Mutations in a nanobody designed against a LytTR family regulator

The target was a LytTR family transcriptional regulator from Chitinophagaceae.

Target sequence: MFTANQHFFAMSDIKKTYLFIKSDYKLIKINLSEVLYLSGLKDYTQIYLKGKASPLTTLQNLKEFETKLPKDDFVRVHRSYIVAMEQVDYISRNEITIGTNHIPIGNSFRAGLDEVIQKNS

Starting nanobody, numbered sequentially along its chain: QVQLVESGGGLVQPGGSLRLSCAASGITGDIQYMGWYRQAPGKQRELVARSFDGGDTYYADSVKGRFTISRDNDKSTVYLQMNSLKPEDTAVYYCNINYIDLRVINFFDSWGQGTQVTVSS

Every structure and outcome described here was predicted by computation, and none was measured.

1. The first candidate carried three mutations in the binder: Ile31Gln, Tyr58Thr and Phe107Trp. Ile31 in CDR1 had grazed target Leu41, Tyr58 in CDR2 had rested against target Glu95 and His102, and Phe107 in CDR3 had nestled among target Leu41, Tyr44, Gln46 and Thr57. Predicted affinity was far lower than for the starting sequence. No reliable binding arrangement emerged, and the loss could not be assigned to any one mutation.

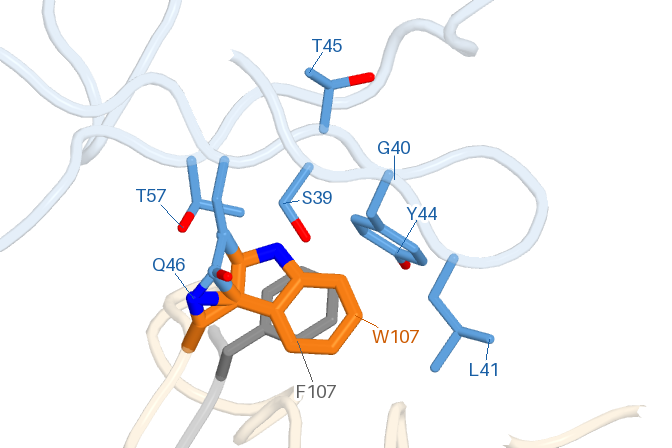
Phe107Trp is shown near target Leu41, Tyr44, Gln46 and Thr57, with the old side chain gray, the new one orange and target residues blue. Dashes in these pictures mark polar contacts in a single prediction; only those that persist from model to model count as bonds in the text.

2. With the start still serving as the parent sequence, Ile105Tyr, Asn106Ser and Phe108Tyr altered CDR3. Ile105 had leaned on target Tyr44 and Asn106 had hydrogen-bonded to target Thr57, while Phe108 had no consistent partner. The modelled interface deteriorated sharply, leaving the nanobody's placement uncertain. Serine may have been too short for the hydrogen bond, or tyrosine too bulky at 105, but these effects were not separated.

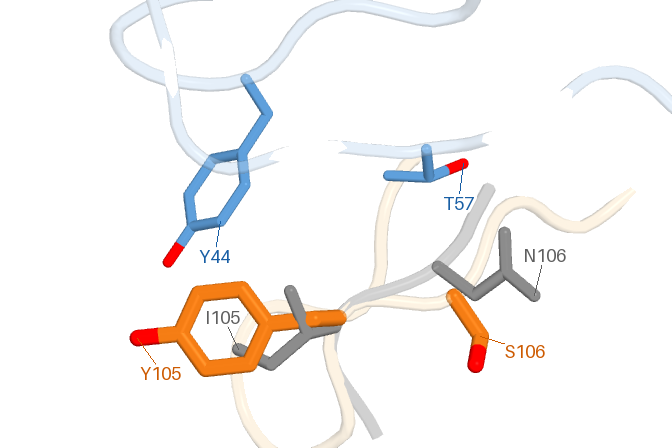
Ile105Tyr and Asn106Ser are overlaid on the parent's pose beside target Tyr44 and Thr57.

3. Next came Tyr58Thr alone, replacing the ring that had lain against target Glu95 and His102 with a short, branched side chain. This was a much poorer predicted binder, with no dependable orientation on the target. In this parent sequence, threonine apparently could not make up for the surface that the ring had covered.

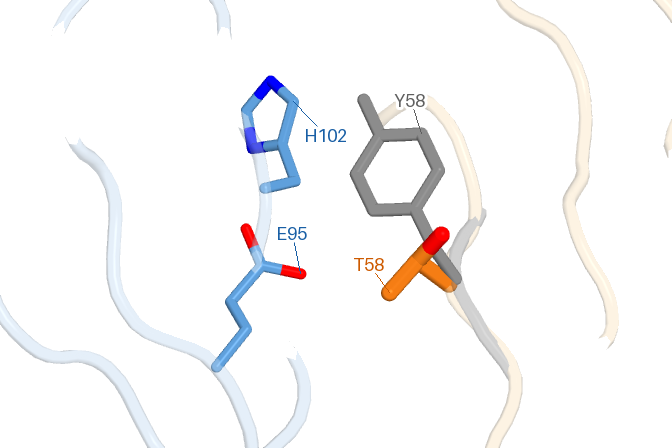
Tyr58Thr is overlaid on the parent's pose beside target Glu95 and His102.

4. Phe52Met changed the CDR2 residue that had sat against target Tyr81 and Pro104. The predicted effect was strongly negative, and the new contacts could not be trusted. Aromatic rings pair well with both tyrosine and proline, so flexible methionine probably kept the hydrophobic character while losing a useful flat shape.

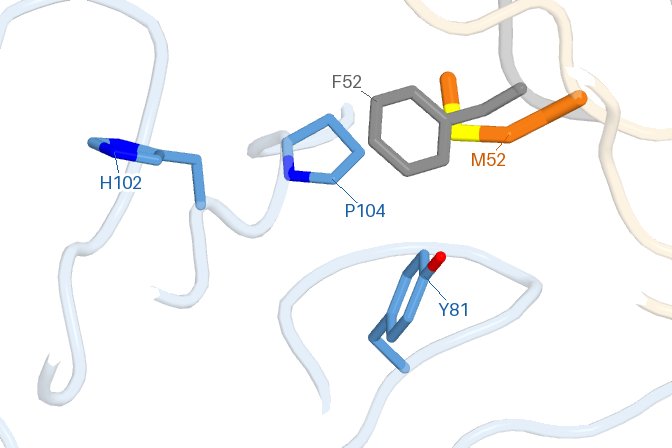
Phe52Met appears with target Tyr81, His102 and Pro104.

5. Phe107Leu removed the binder's ring from the patch formed by target Leu41, Tyr44, Gln46 and Thr57. Predicted affinity came out far lower, and the complex was poorly defined. Leucine is smaller and not planar, which suggested that hydrophobicity alone was insufficient to span this patch.

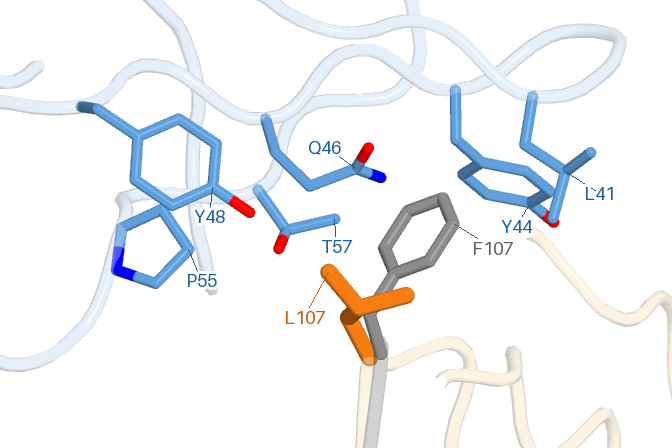
Phe107Leu is drawn among target Leu41, Tyr44, Gln46 and Thr57.

6. This candidate paired Asp53Glu with Tyr58Thr in CDR2. Asp53 had formed a salt bridge with target Arg79, and Tyr58 had contacted target Glu95 and His102. The result was a far poorer predicted binder that lacked a convincing docked position. Glutamate kept the charge with a longer reach, but since Tyr58Thr had been damaging by itself, little could be learned about position 53.

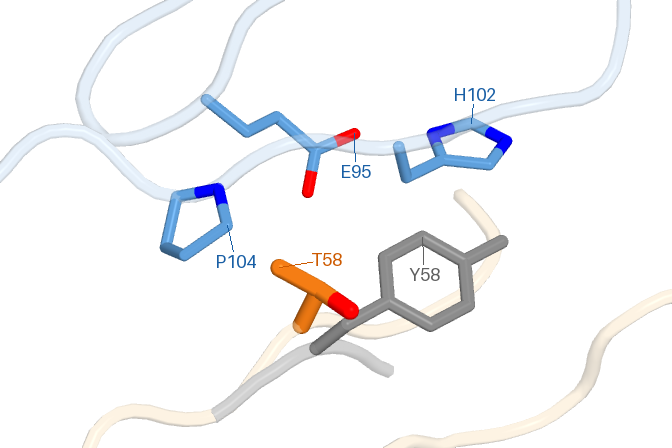
Tyr58Thr is seen next to target Glu95, His102 and Pro104.

7. Asn98Arg and Ile105Pro came together in CDR3, where Asn98 had brushed target Gln46 and Ile105 had rested on target Tyr44. Predicted affinity was essentially unchanged, so the parent sequence stayed. Arg98 hydrogen-bonded to target Gln46 and Tyr48, and Pro105 still met Tyr44. The backbone of binder Asp53 gained a hydrogen bond to target His78 and binder Ile100 reached target Leu41, but Phe107 lost target Thr57. Gains and losses may have cancelled.

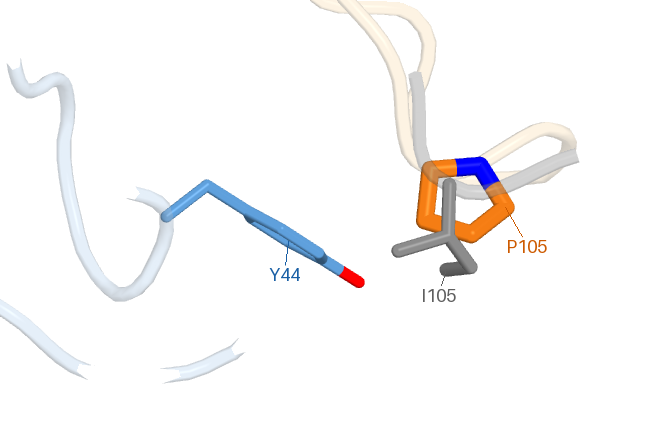
Ile105Pro is shown beside target Tyr44.

8. Tyr58Thr, Asn98Arg and Ile100Leu were then combined. Tyr58 had covered target Glu95 and His102, Asn98 had only just reached target Gln46, and Ile100 had pressed against target Tyr44. The modelled interface improved, and this candidate became the parent sequence. Thr58 kept the tyrosine's partners and added target Ile103 and Pro104, Arg98 hydrogen-bonded to Gln46, and Leu100 stayed on Tyr44. New backbone hydrogen bonds ran from binder Tyr59 to target Glu95 and His102, and from binder Asp53 to target Arg79. The smaller threonine may have let CDR2 approach the target's strands more closely. Given its poor showing alone, it apparently needed support from one or both CDR3 mutations.

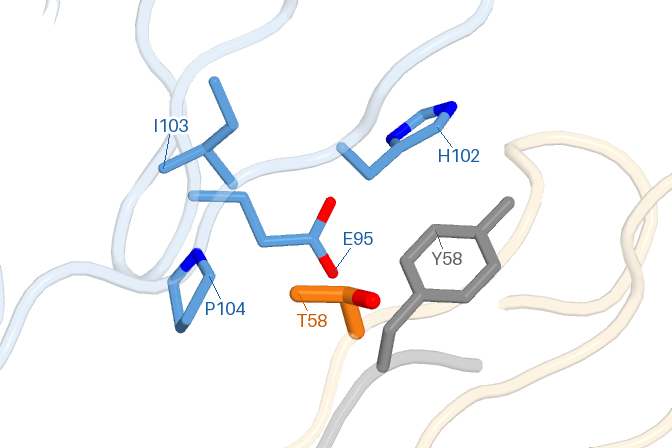
Tyr58Thr appears with target Glu95, His102, Ile103 and Pro104.

9. In the new parent sequence, Arg98Val replaced the arginine that had hydrogen-bonded to target Gln46. Predicted affinity was much lower, and the nanobody could not be placed with confidence. Valine's side chain cannot form hydrogen bonds, so it may have suited the neighbouring glutamine less well than arginine or asparagine did.

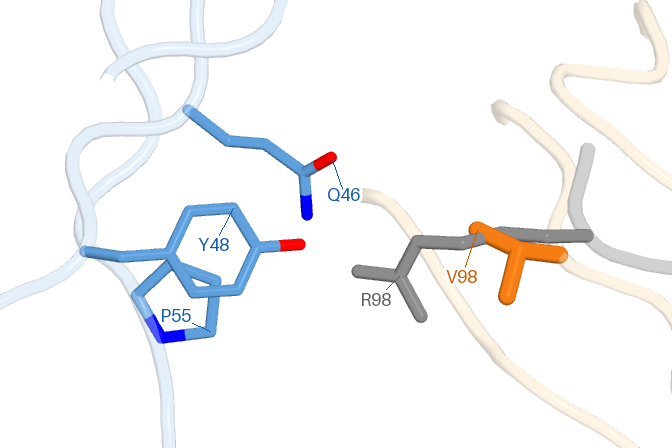
Arg98Val is drawn near target Gln46, Tyr48 and Pro55.

10. Asp30Phe in CDR1 was joined by Arg50Ser in CDR2. Asp30 had lain against target Leu41 and Lys42, forming a salt bridge with the lysine, while Arg50 had skimmed target His102. The predicted effect was heavily negative, with no trustworthy geometry to inspect. Exchanging a charge partner for a bulky ring was one plausible cause, though removing the arginine could also have mattered.

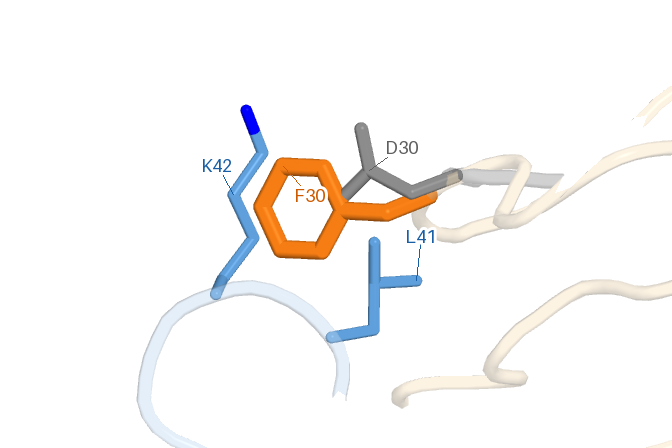
Asp30Phe is shown with target Leu41 and Lys42.

11. The next mutations were Gly54Asn, Asp56Thr and Leu100Asp. Gly54 had lightly touched target Arg79, Asp56 had both contacted and hydrogen-bonded to target His78, and Leu100 had leaned on target Tyr44. Here the modelled interface deteriorated severely, and its contacts became uncertain. Losing glycine might have strained the CDR2 turn, threonine might have missed the histidine, and aspartate put a charge where a hydrophobic group had been.

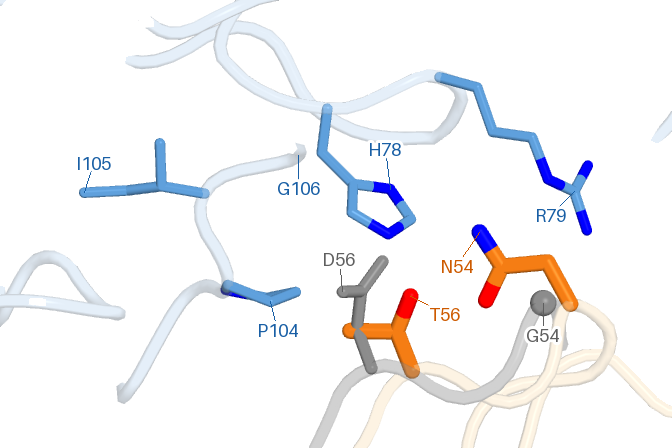
Asp56Thr and Gly54Asn appear near target His78, Arg79 and Pro104.

12. Tyr33Phe, Arg50Glu and Phe52Asn followed. Tyr33 and Arg50 had made only glancing contact with target Tyr81 and His102, respectively, whereas Phe52 had sat firmly against target Tyr81 and Pro104. This candidate was a much poorer predicted binder and had no well-defined binding mode. Loss of the ring at 52 was a likely contributor, as with methionine, although the charge reversal at 50 and the missing hydroxyl at 33 could not be excluded.

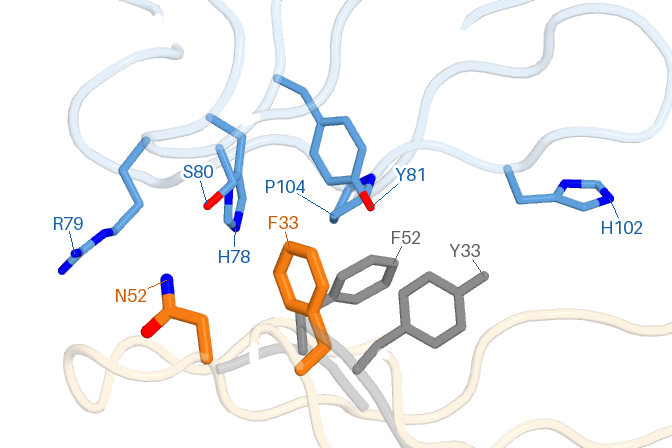
Phe52Asn and Tyr33Phe are drawn with target residues including Tyr81, His102 and Pro104.

13. Ile105Pro returned on its own, at the position where isoleucine had rested on target Tyr44. Predicted affinity was higher, and the mutation was carried forward. Proline met the same tyrosine, so the contacts did not explain the gain. Its ring may have steadied CDR3 in a suitable shape, although no net benefit had appeared when it accompanied Asn98Arg in the starting sequence.

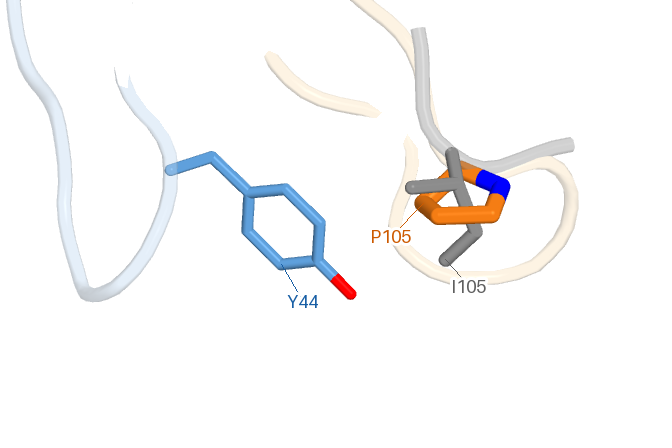
Ile105Pro is seen against target Tyr44.

14. Phe107Tyr added a hydroxyl to the ring that had fitted among target Leu41, Tyr44, Gln46 and Thr57. Small as the change was, its predicted effect was strongly negative, and no credible placement remained. The site perhaps lacked room for the hydroxyl, or offered no partner to repay the cost of taking it out of water.

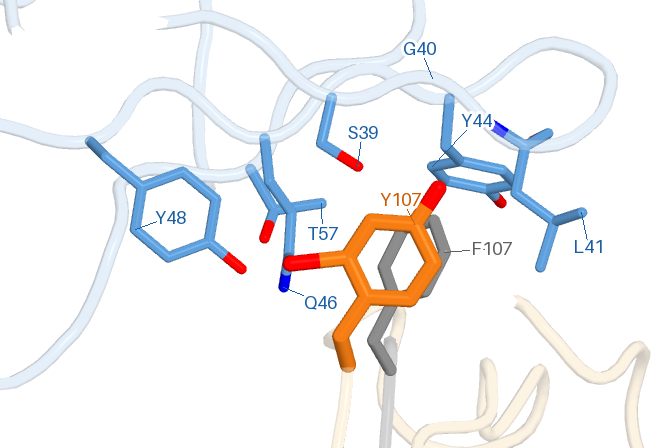
Phe107Tyr is shown amid target Leu41, Tyr44, Gln46 and Thr57.

15. Gln32Leu was combined with Arg98Asn, which restored the original residue at 98. Gln32 in CDR1 had brushed target Ser39, Gly40, Leu41, Gln46 and Tyr81, and Arg98 had hydrogen-bonded to target Gln46 and Tyr48. The pair gave a better predicted binder, which became the parent sequence. Leu32 kept those light contacts and added target Ser80, Asn98 only grazed Gln46, and binder Asn106 settled against target Thr57. Binder Asp30 lost its packing and salt bridge with target Lys42, and binder Asp53 lost its backbone hydrogen bond to target Arg79. Leucine may have been easier to bury than glutamine, but neither mutation was isolated and the contacts gave no clear explanation.

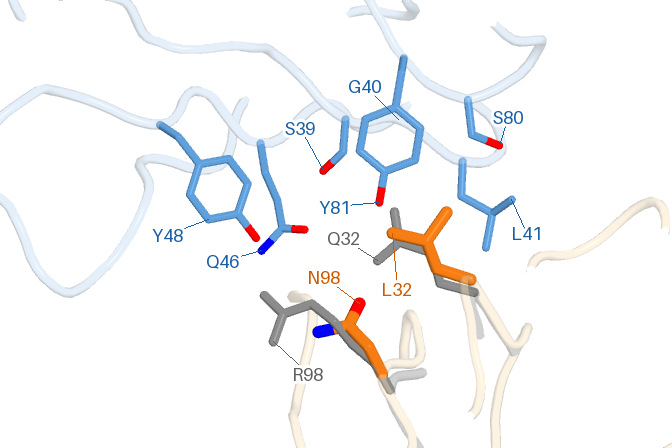
Gln32Leu and Arg98Asn appear with target Leu41, Gln46, Tyr48, Ser80 and Tyr81.

16. Phe107Leu was tried in this updated background, where the ring had still contacted target Leu41, Tyr44, Gln46 and Thr57. The modelled interface deteriorated greatly. Leu107 retained Leu41, Tyr44 and Gln46 and made a backbone hydrogen bond to the glutamine, but no longer reached Thr57. Packing was also lost between binder Asp56 and target His78, and between binder Leu102 and target Tyr44, although Asp30 regained its salt bridge to target Lys42. The smaller side chain seemed to alter how the whole nanobody was seated.

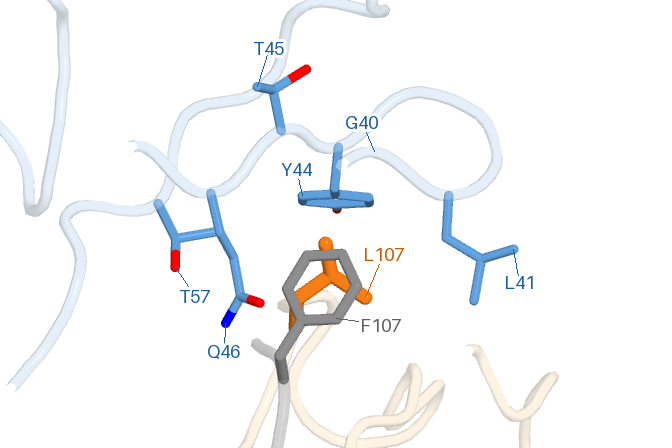
Phe107Leu is drawn beside target Leu41, Tyr44, Gln46 and Thr57.

17. Leu32Asp placed a carboxylate where leucine had lightly touched target Ser39, Gly40, Leu41, Gln46, Ser80 and Tyr81. Predicted affinity was far lower. Asp32 lay against Leu41 and binder Asp30 recovered its packing and salt bridge with target Lys42, while binder Asn106 lost its packing against target Thr57. Partly burying a charge among uncharged neighbours probably cost more than the salt bridge returned.

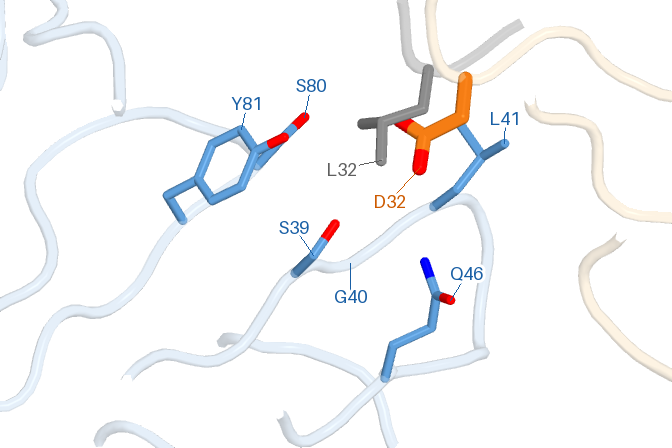
Leu32Asp is shown among target Ser39, Gly40, Leu41, Gln46, Ser80 and Tyr81.

18. This candidate carried Asp56Asn, Thr57Ala and Phe107Leu. Asp56 had contacted and hydrogen-bonded to target His78, the binder's own Thr57 had skimmed target Glu95, and Phe107 had covered target Leu41, Tyr44, Gln46 and Thr57. It proved a far poorer predicted binder, without a reliable structure for the complex. Phe107Leu alone had already caused a large loss, so the effects of the CDR2 mutations remained unknown.

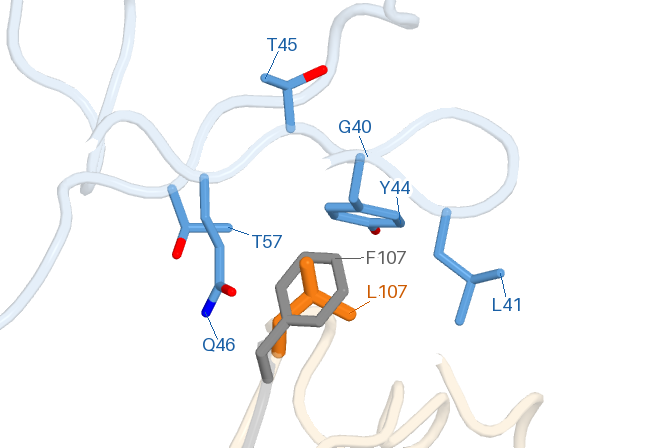
Phe107Leu appears near target Leu41, Tyr44, Gln46 and Thr57.

The best design overall was candidate 15, a far better predicted binder than the start, with a confidently modelled interface. It carried Gln32Leu, Tyr58Thr, Ile100Leu and Ile105Pro, position 98 having returned to asparagine.

Final sequence: QVQLVESGGGLVQPGGSLRLSCAASGITGDILYMGWYRQAPGKQRELVARSFDGGDTTYADSVKGRFTISRDNDKSTVYLQMNSLKPEDTAVYYCNINYLDLRVPNFFDSWGQGTQVTVSS

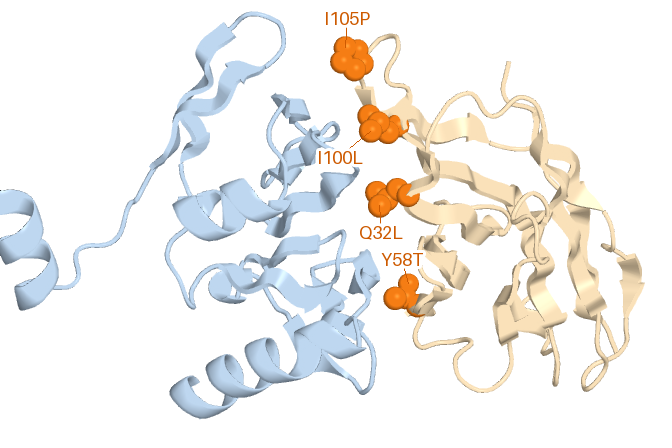
The whole final complex is shown with the target pale blue, the binder pale orange and the side chains that differ from the start as orange spheres.

The predictions favored a binder that engaged two patches of this target. Around target Leu41 and Tyr44, they preferred a hydrophobic CDR3, with Leu100, Leu102, Pro105 and above all Phe107, while Asn106 hydrogen-bonded to target Thr57. On the other patch, CDR2 placed aromatic Phe52 against target Tyr81 and Pro104, and acidic Asp53 and Asp56 against target Arg79 and His78, though neither acid was changed alone. Small Thr58 and the Tyr59 backbone met target Glu95 and His102, an arrangement favored only once CDR3 had also changed. The binder's framework joined in, with Leu47 on target His102, Asp61 hydrogen-bonded to target Tyr90, and Lys64 in a salt bridge with target Glu95.

The predictions argued against leucine or tyrosine at binder position 107, methionine at 52, valine in place of a polar residue at 98, and a negative charge at 32. On the whole, they favored keeping well-fitted rings and suitable chemistry at each site over collecting extra hydrogen bonds or salt bridges.